The target is a DnaD domain-containing protein from Clostridium botulinum: YINNKEEVSPIEVYQNNIYPMPGVIEIEGINSWSNDLGNELVIYAINIAAKSNVRKWNFIEKILIDWDKNGIKTLNQAKAYSQNRRKGGQKENDRDRTDNTKDEVKYDFSRFGG

The starting design is a 79-residue minibinder: SDELFEELKEALKEELEENGLADYIDDFDEVFDQASEVLAAKAAEKGVSRSEVVSTILSIIADQFDGPVFPIFIDALLN

A model of the two together, with the target as the first chain:
């Protein structure tokens, strides 16, 4: 039994976390990406930008473009994709997708302080 | 502090070299010059945290870079 994020649209998430008055380009972009990758991925990208304090549509769009080019279609794939890039233990490896879990934890921005 | 800024600069250059993208280093110096100007303005009002340095650099990168460079910088700066 799932009661997930269908209550909040990607545009509403953008307005609440990025900028309250998105222009036509941003609205059309959000709608187009939501059709291609689904609401969950678009919301996840918006949340990455908000947590990074890079509250710009072009930053969000570039995240989505990267996911699309790499065949990322689900939230679990996006999270696994980020984890594989962060491991760093496989310097000779290109990329690895080995995650089949659907709802992991939260996205994880570790800051390294001195 | 200038130490944090230089530390990030060197780390990002190393990431470019490790990923075979050394050709972007000159463009990267331009990003750092722009980031320095923005951060100096912020420091005049208030102290600048590591997260503000990172967000400033990422914002400039998002304006100037596409393709394989962008994901590398996201991974390097957000971790």
């Amino acid at each position: 039994y799932i009661n997930n994020k269908e209550e909040v649209s990607p545009i509403e998430v953008y307005q609440n976390n990025i900028y309250p008055m998105p222009g036509v380009i941003e609205i059309e972009g959000i709608n187009s990406w939501s059709n291609d990758l689904g609401n969950e991925l678009v919301i996840y990208a918006i949340n990455i930008a908000a947590k990074s304090n890079v509250r710009k549509w072009n930053f969000i769009e570039k995240i989505l473009i990267d996911w699309d080019k790499n065949g990322i279609k689900t939230l679990n794939q996006a999270k696994a994709y980020s984890q594989n890039r962060r491991k760093g233990g496989q310097k000779e490896n290109d990329r690895d997708r080995t995650d089949n879990t659907k709802d992991e934890v939260k996205y994880d921005f570790s800051r390294f302080g001195g | 502090s200038d130490e944090l800024f230089e530390e990030l600069k060197e780390a990002l250059k190393e990431e470019l070299e490790e990923n075979g993208l050394a050709d972007y280093i000159d463009d990267f110096d331009e990003v750092f010059d722009q980031a320095s100007e923005v951060l100096a303005a912020k420091a005049a009002e208030k102290g600048v945290s590591r997260s503000e340095v990172v967000s400033t650099i990422l914002s400039i990168i998002a304006d100037q870079f596409d393709g394989p460079v962008f994901p590398i910088f996201i991974d390097a700066l957000l971790n």

The site considered here includes the target's helical residues from Ile48 to Lys69, the stretch from Tyr81 to Gly89, and Tyr107 to Phe112 near its C-terminus. Each mutant is made from the best design so far, called the incumbent. All structures and outcomes are computed predictions, and none comes from an assay.

The first mutant is Asp29→Lys + Ile72→Val, in binder helices 2 and 4. The starting design cannot be placed reliably on the target, so neither old residue has known partners. The mutant is predicted to stick about as well as the incumbent. Its placement is also uncertain, and neither substitution is kept.

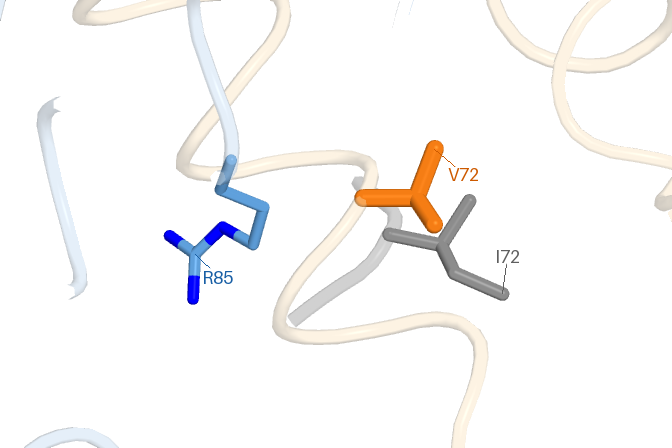
Ile72→Val near target Arg85, with the old side chain in gray, the new one in orange and target residues in blue. In every panel, a dashed line is a polar contact in that particular model; a bond that most other predictions lack is treated as absent in the text.

Glu18→Lys + Pro71→Leu changes helices 1 and 4, again at positions without known partners. Predicted binding goes down. There is still no dependable pose to explain why, and the starting design remains the incumbent.

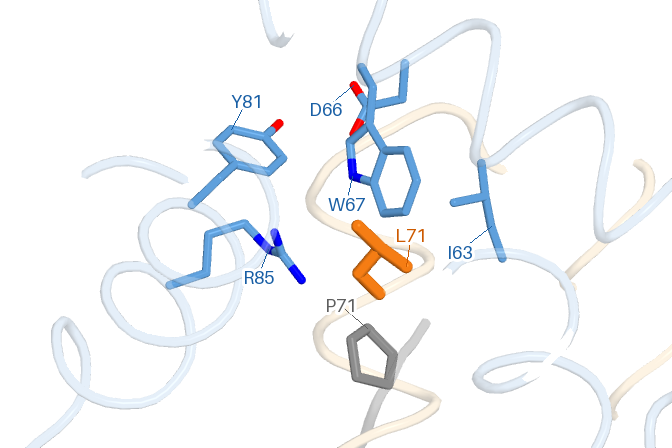
Pro71→Leu beside target Ile63, Asp66, Trp67, Tyr81 and Arg85.

Glu18→Lys + Phe70→Leu pairs the same charge reversal with a smaller hydrophobic residue in helix 4, where the old contacts are likewise unknown. This mutant is predicted to associate far more readily and becomes the incumbent. A defined pose appears, with Leu70 against target Phe59 and Lys18 grazing target Gly88. Leucine may fit that aromatic surface better than phenylalanine, although neither substitution is isolated.

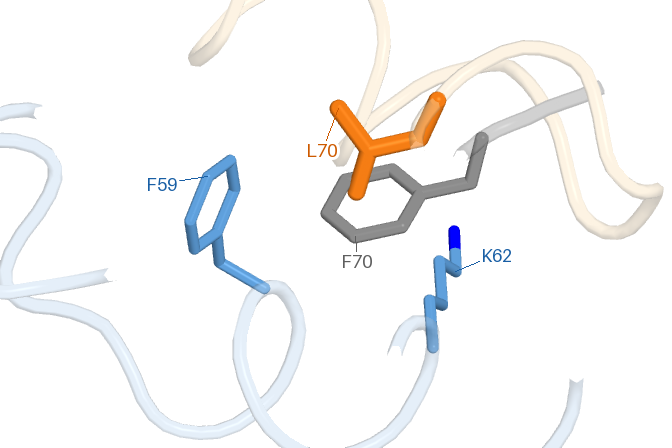
Phe70→Leu with target Phe59 and Lys62, the old binder superimposed on the new pose.

In Leu4→Glu + Lys18→Thr, the old leucine lies against target Arg111 and Phe112 and forms a backbone hydrogen bond to target Tyr107, while the lysine brushes target Gly88. The prediction is a worse binder, which is discarded. Neither new residue holds a contact, the pose shifts, and binder Glu7 loses its salt bridge to target Arg111. A carboxylate is probably a poor neighbor for the phenylalanine ring.

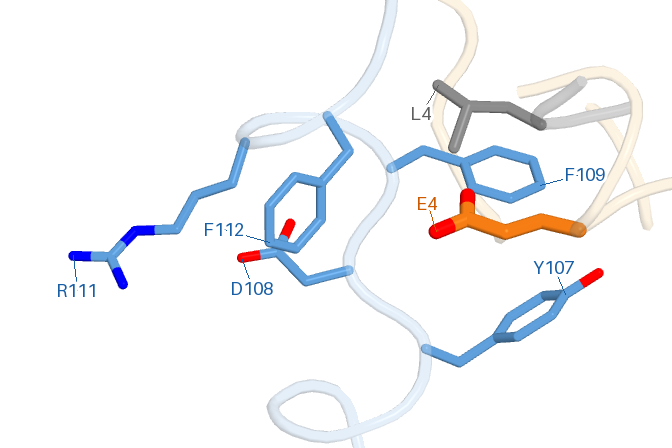
Leu4→Glu near target Tyr107, Phe109, Arg111 and Phe112.

Ala62→Ser + Ile72→Val replaces a helix 3 alanine that touches target Phe59 and makes a backbone hydrogen bond to target Lys62, and an isoleucine resting on target Arg85. Incorporating the pair is expected to boost affinity, and both are carried forward. In a shifted pose, Ser62 retains the alanine's contacts and adds hydrogen bonds to target Lys56 and, through backbone, Asn58. Val72 still meets target Arg85. The small hydroxyl plausibly helps by reaching a polar partner without crowding the ring, though the valine may contribute.

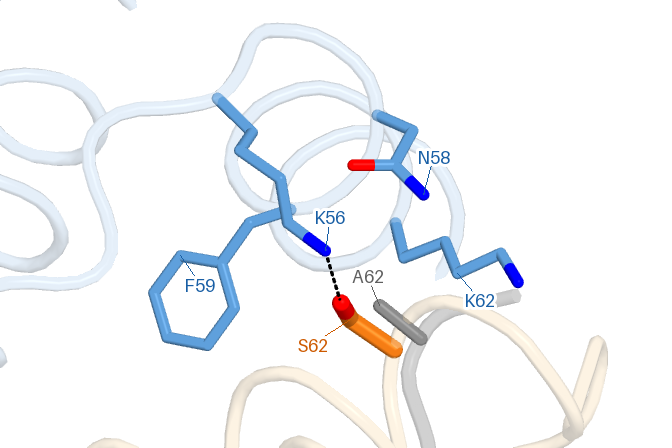
Ala62→Ser among target Lys56, Asn58, Phe59 and Lys62.

Ala11→Phe + Ile74→Lys alters an alanine just within reach of target Tyr107 and an isoleucine nestled among target Ile48, Phe59 and Ile63. The pair renders the modelled binder far less sticky and is dropped. No reliable pose survives. Burying a charge among three hydrophobic side chains is a likely cause, and the added bulk at position 11 may compound it.

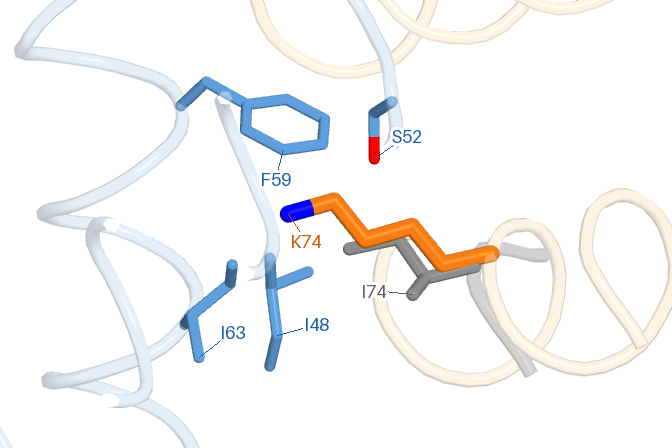
Ile74→Lys laid onto the incumbent's pose, with target Ile48, Ser52, Phe59 and Ile63.

Next comes Leu4→Asn + Asp75→Tyr. Leu4 now only skims target Phe112, whereas Asp75 forms a hydrogen bond with target Ser82 and a salt bridge with target Arg85. The mutant is predicted to stick far worse than the incumbent and is set aside. Its pose is uncertain, but tyrosine cannot supply the charge that paired with the arginine.

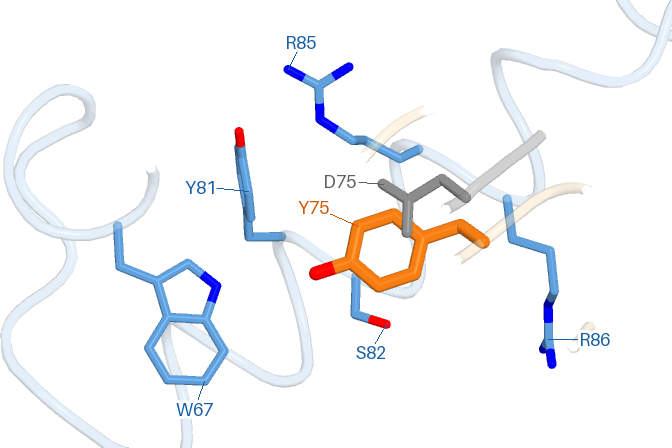
Asp75→Tyr near target Tyr81, Ser82, Arg85 and Arg86.

Asp75→Tyr + Asn79→Arg replaces the same aspartate together with a loop asparagine that leans on target Arg86. Predicted binding falls steeply, and the incumbent stands. Again the binder cannot be placed with confidence. Removing an acid and adding a base beside two target arginines is probably electrostatically unfavorable.

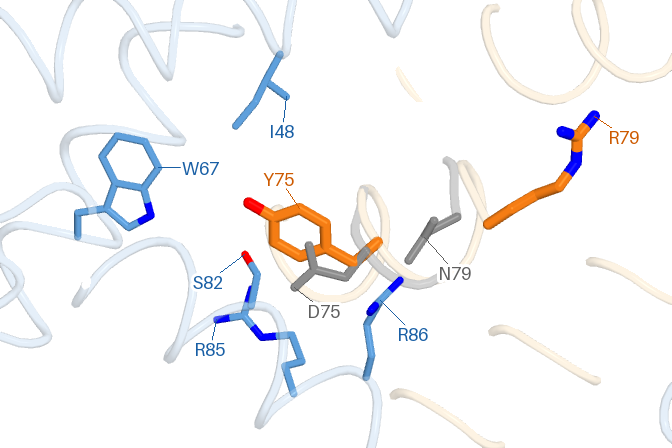
Asp75→Tyr + Asn79→Arg laid onto the incumbent's pose, with target Ser82, Arg85 and Arg86.

Glu3→Trp + Asp75→Gln changes a glutamate with no lasting target contact and gives the salt-bridging aspartate a neutral, polar replacement. The mutant is predicted to associate far less readily and is not kept. It too lacks a settled pose. Glutamine can still form hydrogen bonds, so the repeated losses suggest that position 75 needs its charge, though a second substitution accompanies each one.

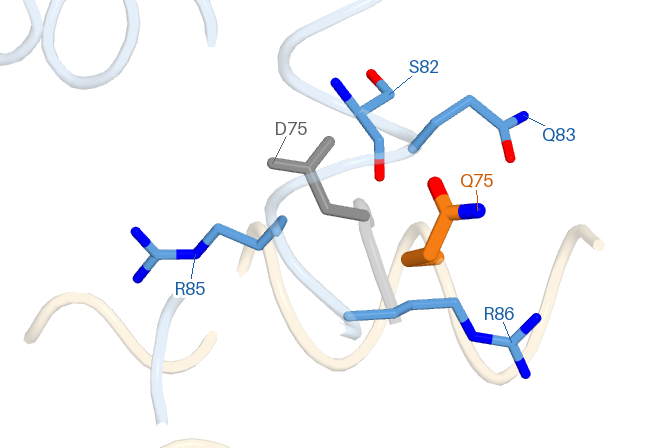
Asp75→Gln beside target Ser82, Gln83, Arg85 and Arg86.

In Asp66→Glu + Pro71→Leu, the binder's loop aspartate has a salt bridge to target Lys62, and the proline touches target Asp66 and makes a backbone hydrogen bond to target Arg85. The prediction is a better binder, which becomes the incumbent. Glu66 only grazes target Lys62, but Leu71 spreads across target Ile63, Asp66 and Arg85, and binder Asn19 gains a hydrogen bond to that arginine's backbone. Broader nonpolar packing may outweigh the lost bridge. Since Leu71 also featured in an earlier losing mutant, any benefit seems to depend on the surrounding sequence and pose.

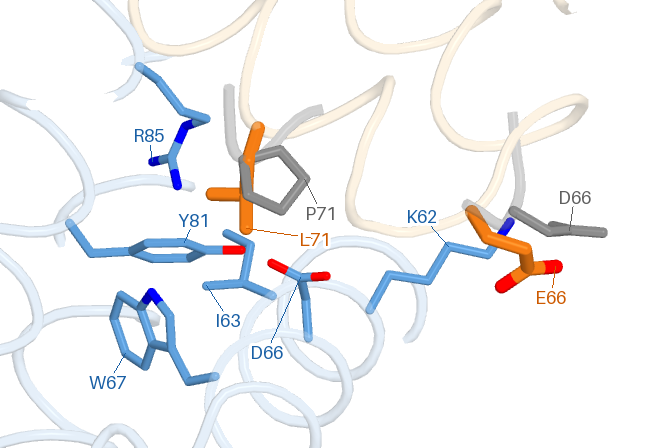
Asp66→Glu + Pro71→Leu with target Lys62, Ile63, Asp66, Trp67 and Arg85.

Asn19→Gln + Phe65→Trp enlarges that asparagine, which also rests on target Arg85, and a loop phenylalanine whose only target contact is a backbone hydrogen bond to Lys62. Incorporating them is expected to reduce affinity sharply, so neither is retained. Both new residues keep the old contacts, while binder Leu71 trades target Arg85 for Trp67 and Tyr81. These modest changes do not readily explain so large a loss.

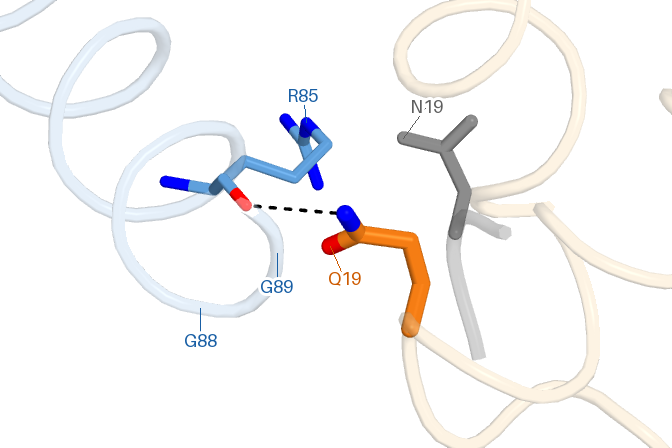
Asn19→Gln near target Arg85, Gly88 and Gly89.

Ser55→Asn + Leu77→Val changes a serine lying against target Asn53 and a leucine against target Phe109. The pair renders the binder far less sticky in the prediction and is discarded. With no trustworthy pose, the cause is open: asparagine may crowd the target loop, or the shorter valine may pack and support helix 4 less well.

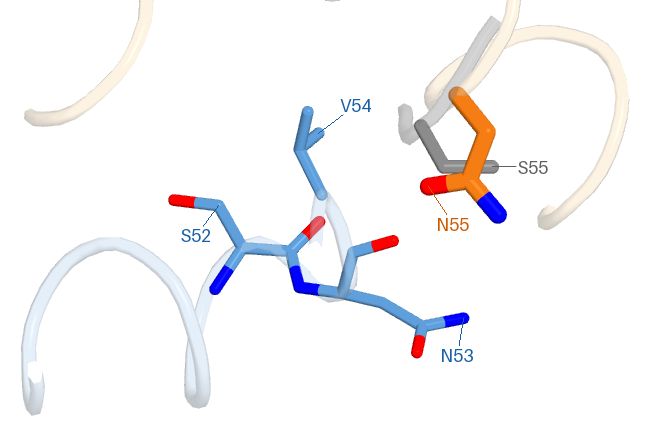
Ser55→Asn beside target Ser52, Asn53 and Val54.

Val53→Met + Phe65→Met replaces a valine touching target Phe112 and the phenylalanine backbone-bonded to target Lys62. The mutant is predicted to stick worse than the incumbent, which stays. Both methionines preserve those contacts, and binder Arg50 reaches target Phe112. However, binder Asn19 loses its hydrogen bond to target Arg85 and Leu71 slips off the same residue, suggesting an indirect effect.

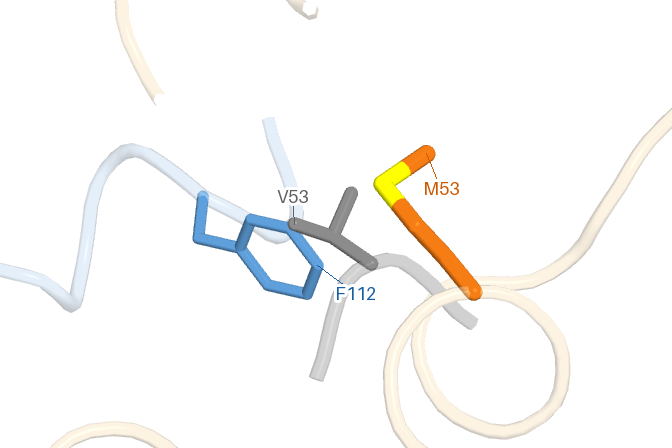
Val53→Met against target Phe112.

Phe65→Leu + Ile74→Tyr changes the same loop residue and the isoleucine seated among target Ile48, Phe59 and Ile63. Predicted binding drops greatly, and the pair is rejected. Leu65 keeps the backbone bond, but Tyr74 meets target Ile48 and Lys51, leaving Phe59 and Ile63. The ring is probably too large for the isoleucine's place.

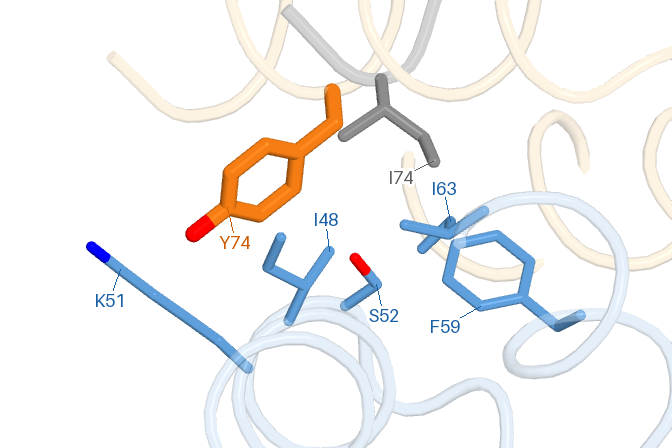
Ile74→Tyr among target Ile48, Lys51, Ser52, Phe59 and Ile63.

Phe65→Lys + Leu78→Ala combines another replacement of the loop phenylalanine with shortening a leucine that covers target Lys51 and Ser52. The mutant is predicted to associate far less readily and is dropped. The backbone bond persists, but Ala78 holds no contact, the pose shifts, and binder Asn19 and Asp75 lose their polar links to target Arg85. Every replacement of Phe65 has accompanied a loss, so its ring may help shape the binder itself.

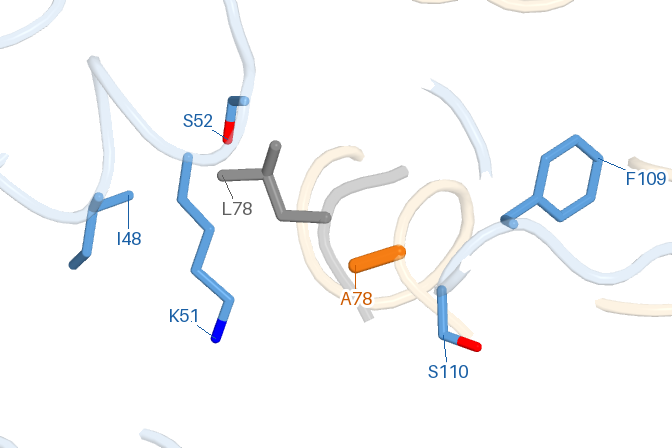
Leu78→Ala near target Ile48, Lys51, Ser52 and Phe109.

In Leu4→Thr + Pro68→Lys, the leucine rests on target Phe112 and the proline, at the start of helix 4, lightly touches target Asp66. The prediction is a better binder, and both substitutions are adopted. Thr4 keeps the ring contact, perhaps through a methyl group that glutamate and asparagine lack. Lys68 forms a backbone hydrogen bond to target Asp66, plausibly using the amide hydrogen missing from proline. Binder Glu66 also gains a salt bridge to target Lys69. The credit cannot be divided between the two.

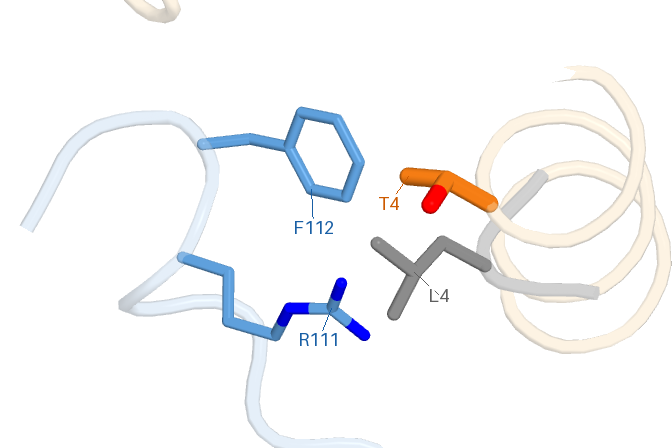
Leu4→Thr beside target Arg111 and Phe112.

Glu17→Lys + Leu78→Ala changes a glutamate without a steady target partner and the leucine over target Lys51 and Ser52. Incorporating the pair is expected to reduce affinity, so the incumbent is unchanged. Neither new residue maintains a contact, and binder Leu71 and Asp75 stop packing against target Arg85 and Arg86, respectively. As before, alanine appears too short to replace the leucine.

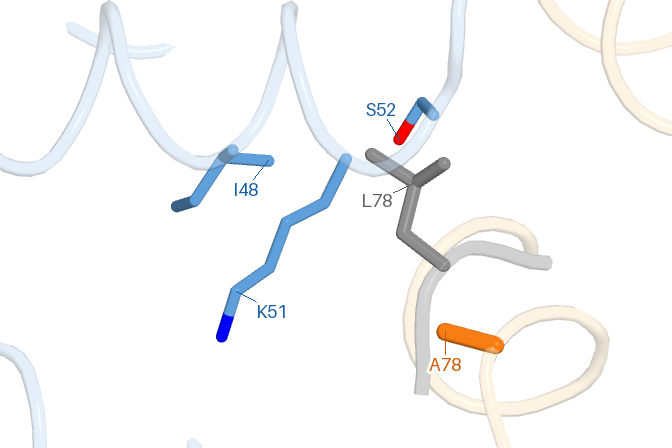
Leu78→Ala with target Ile48, Lys51 and Ser52.

The best design carries Leu4→Thr + Glu18→Lys + Ala62→Ser + Asp66→Glu + Pro68→Lys + Phe70→Leu + Pro71→Leu + Ile72→Val. It has a confidently modelled interface and is predicted to bind far better than the starting design: SDETFEELKEALKEELEKNGLADYIDDFDEVFDQASEVLAAKAAEKGVSRSEVVSTILSIISDQFEGKVLLVFIDALLN

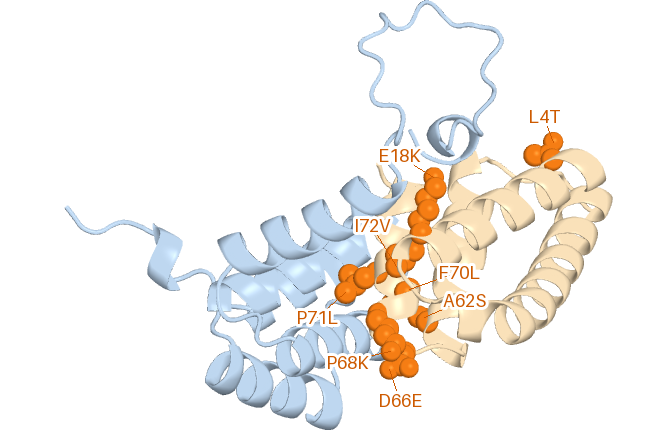
The final complex, with the target in pale blue, the binder in pale orange and the substituted side chains as orange spheres.

Against this target, the predictions favor aliphatic side chains along binder helix 4: Leu70 on target Phe59, Leu71 on target Ile63 and Arg85, Ile74 among target Ile48, Phe59 and Ile63, and Leu78 over target Lys51 and Ser52. Beside them, they favor an acid at binder position 75 to meet target Ser82 and Arg85. Small polar residues suit helix 3, where Ser59 and Ser62 form hydrogen bonds to target Lys56 and binder Asp63 adds a salt bridge. Helix 1 offers Thr4, Leu8 and Ala11 to the target's aromatic Tyr107, Phe109 and Phe112, with binder Glu7 pairing with target Arg111.

Although all the evidence comes from paired substitutions, the predictions argue against a charge or a large ring at binder position 74, a neutral residue at 75, alanine at 78, glutamate or asparagine at 4, and replacing Phe65.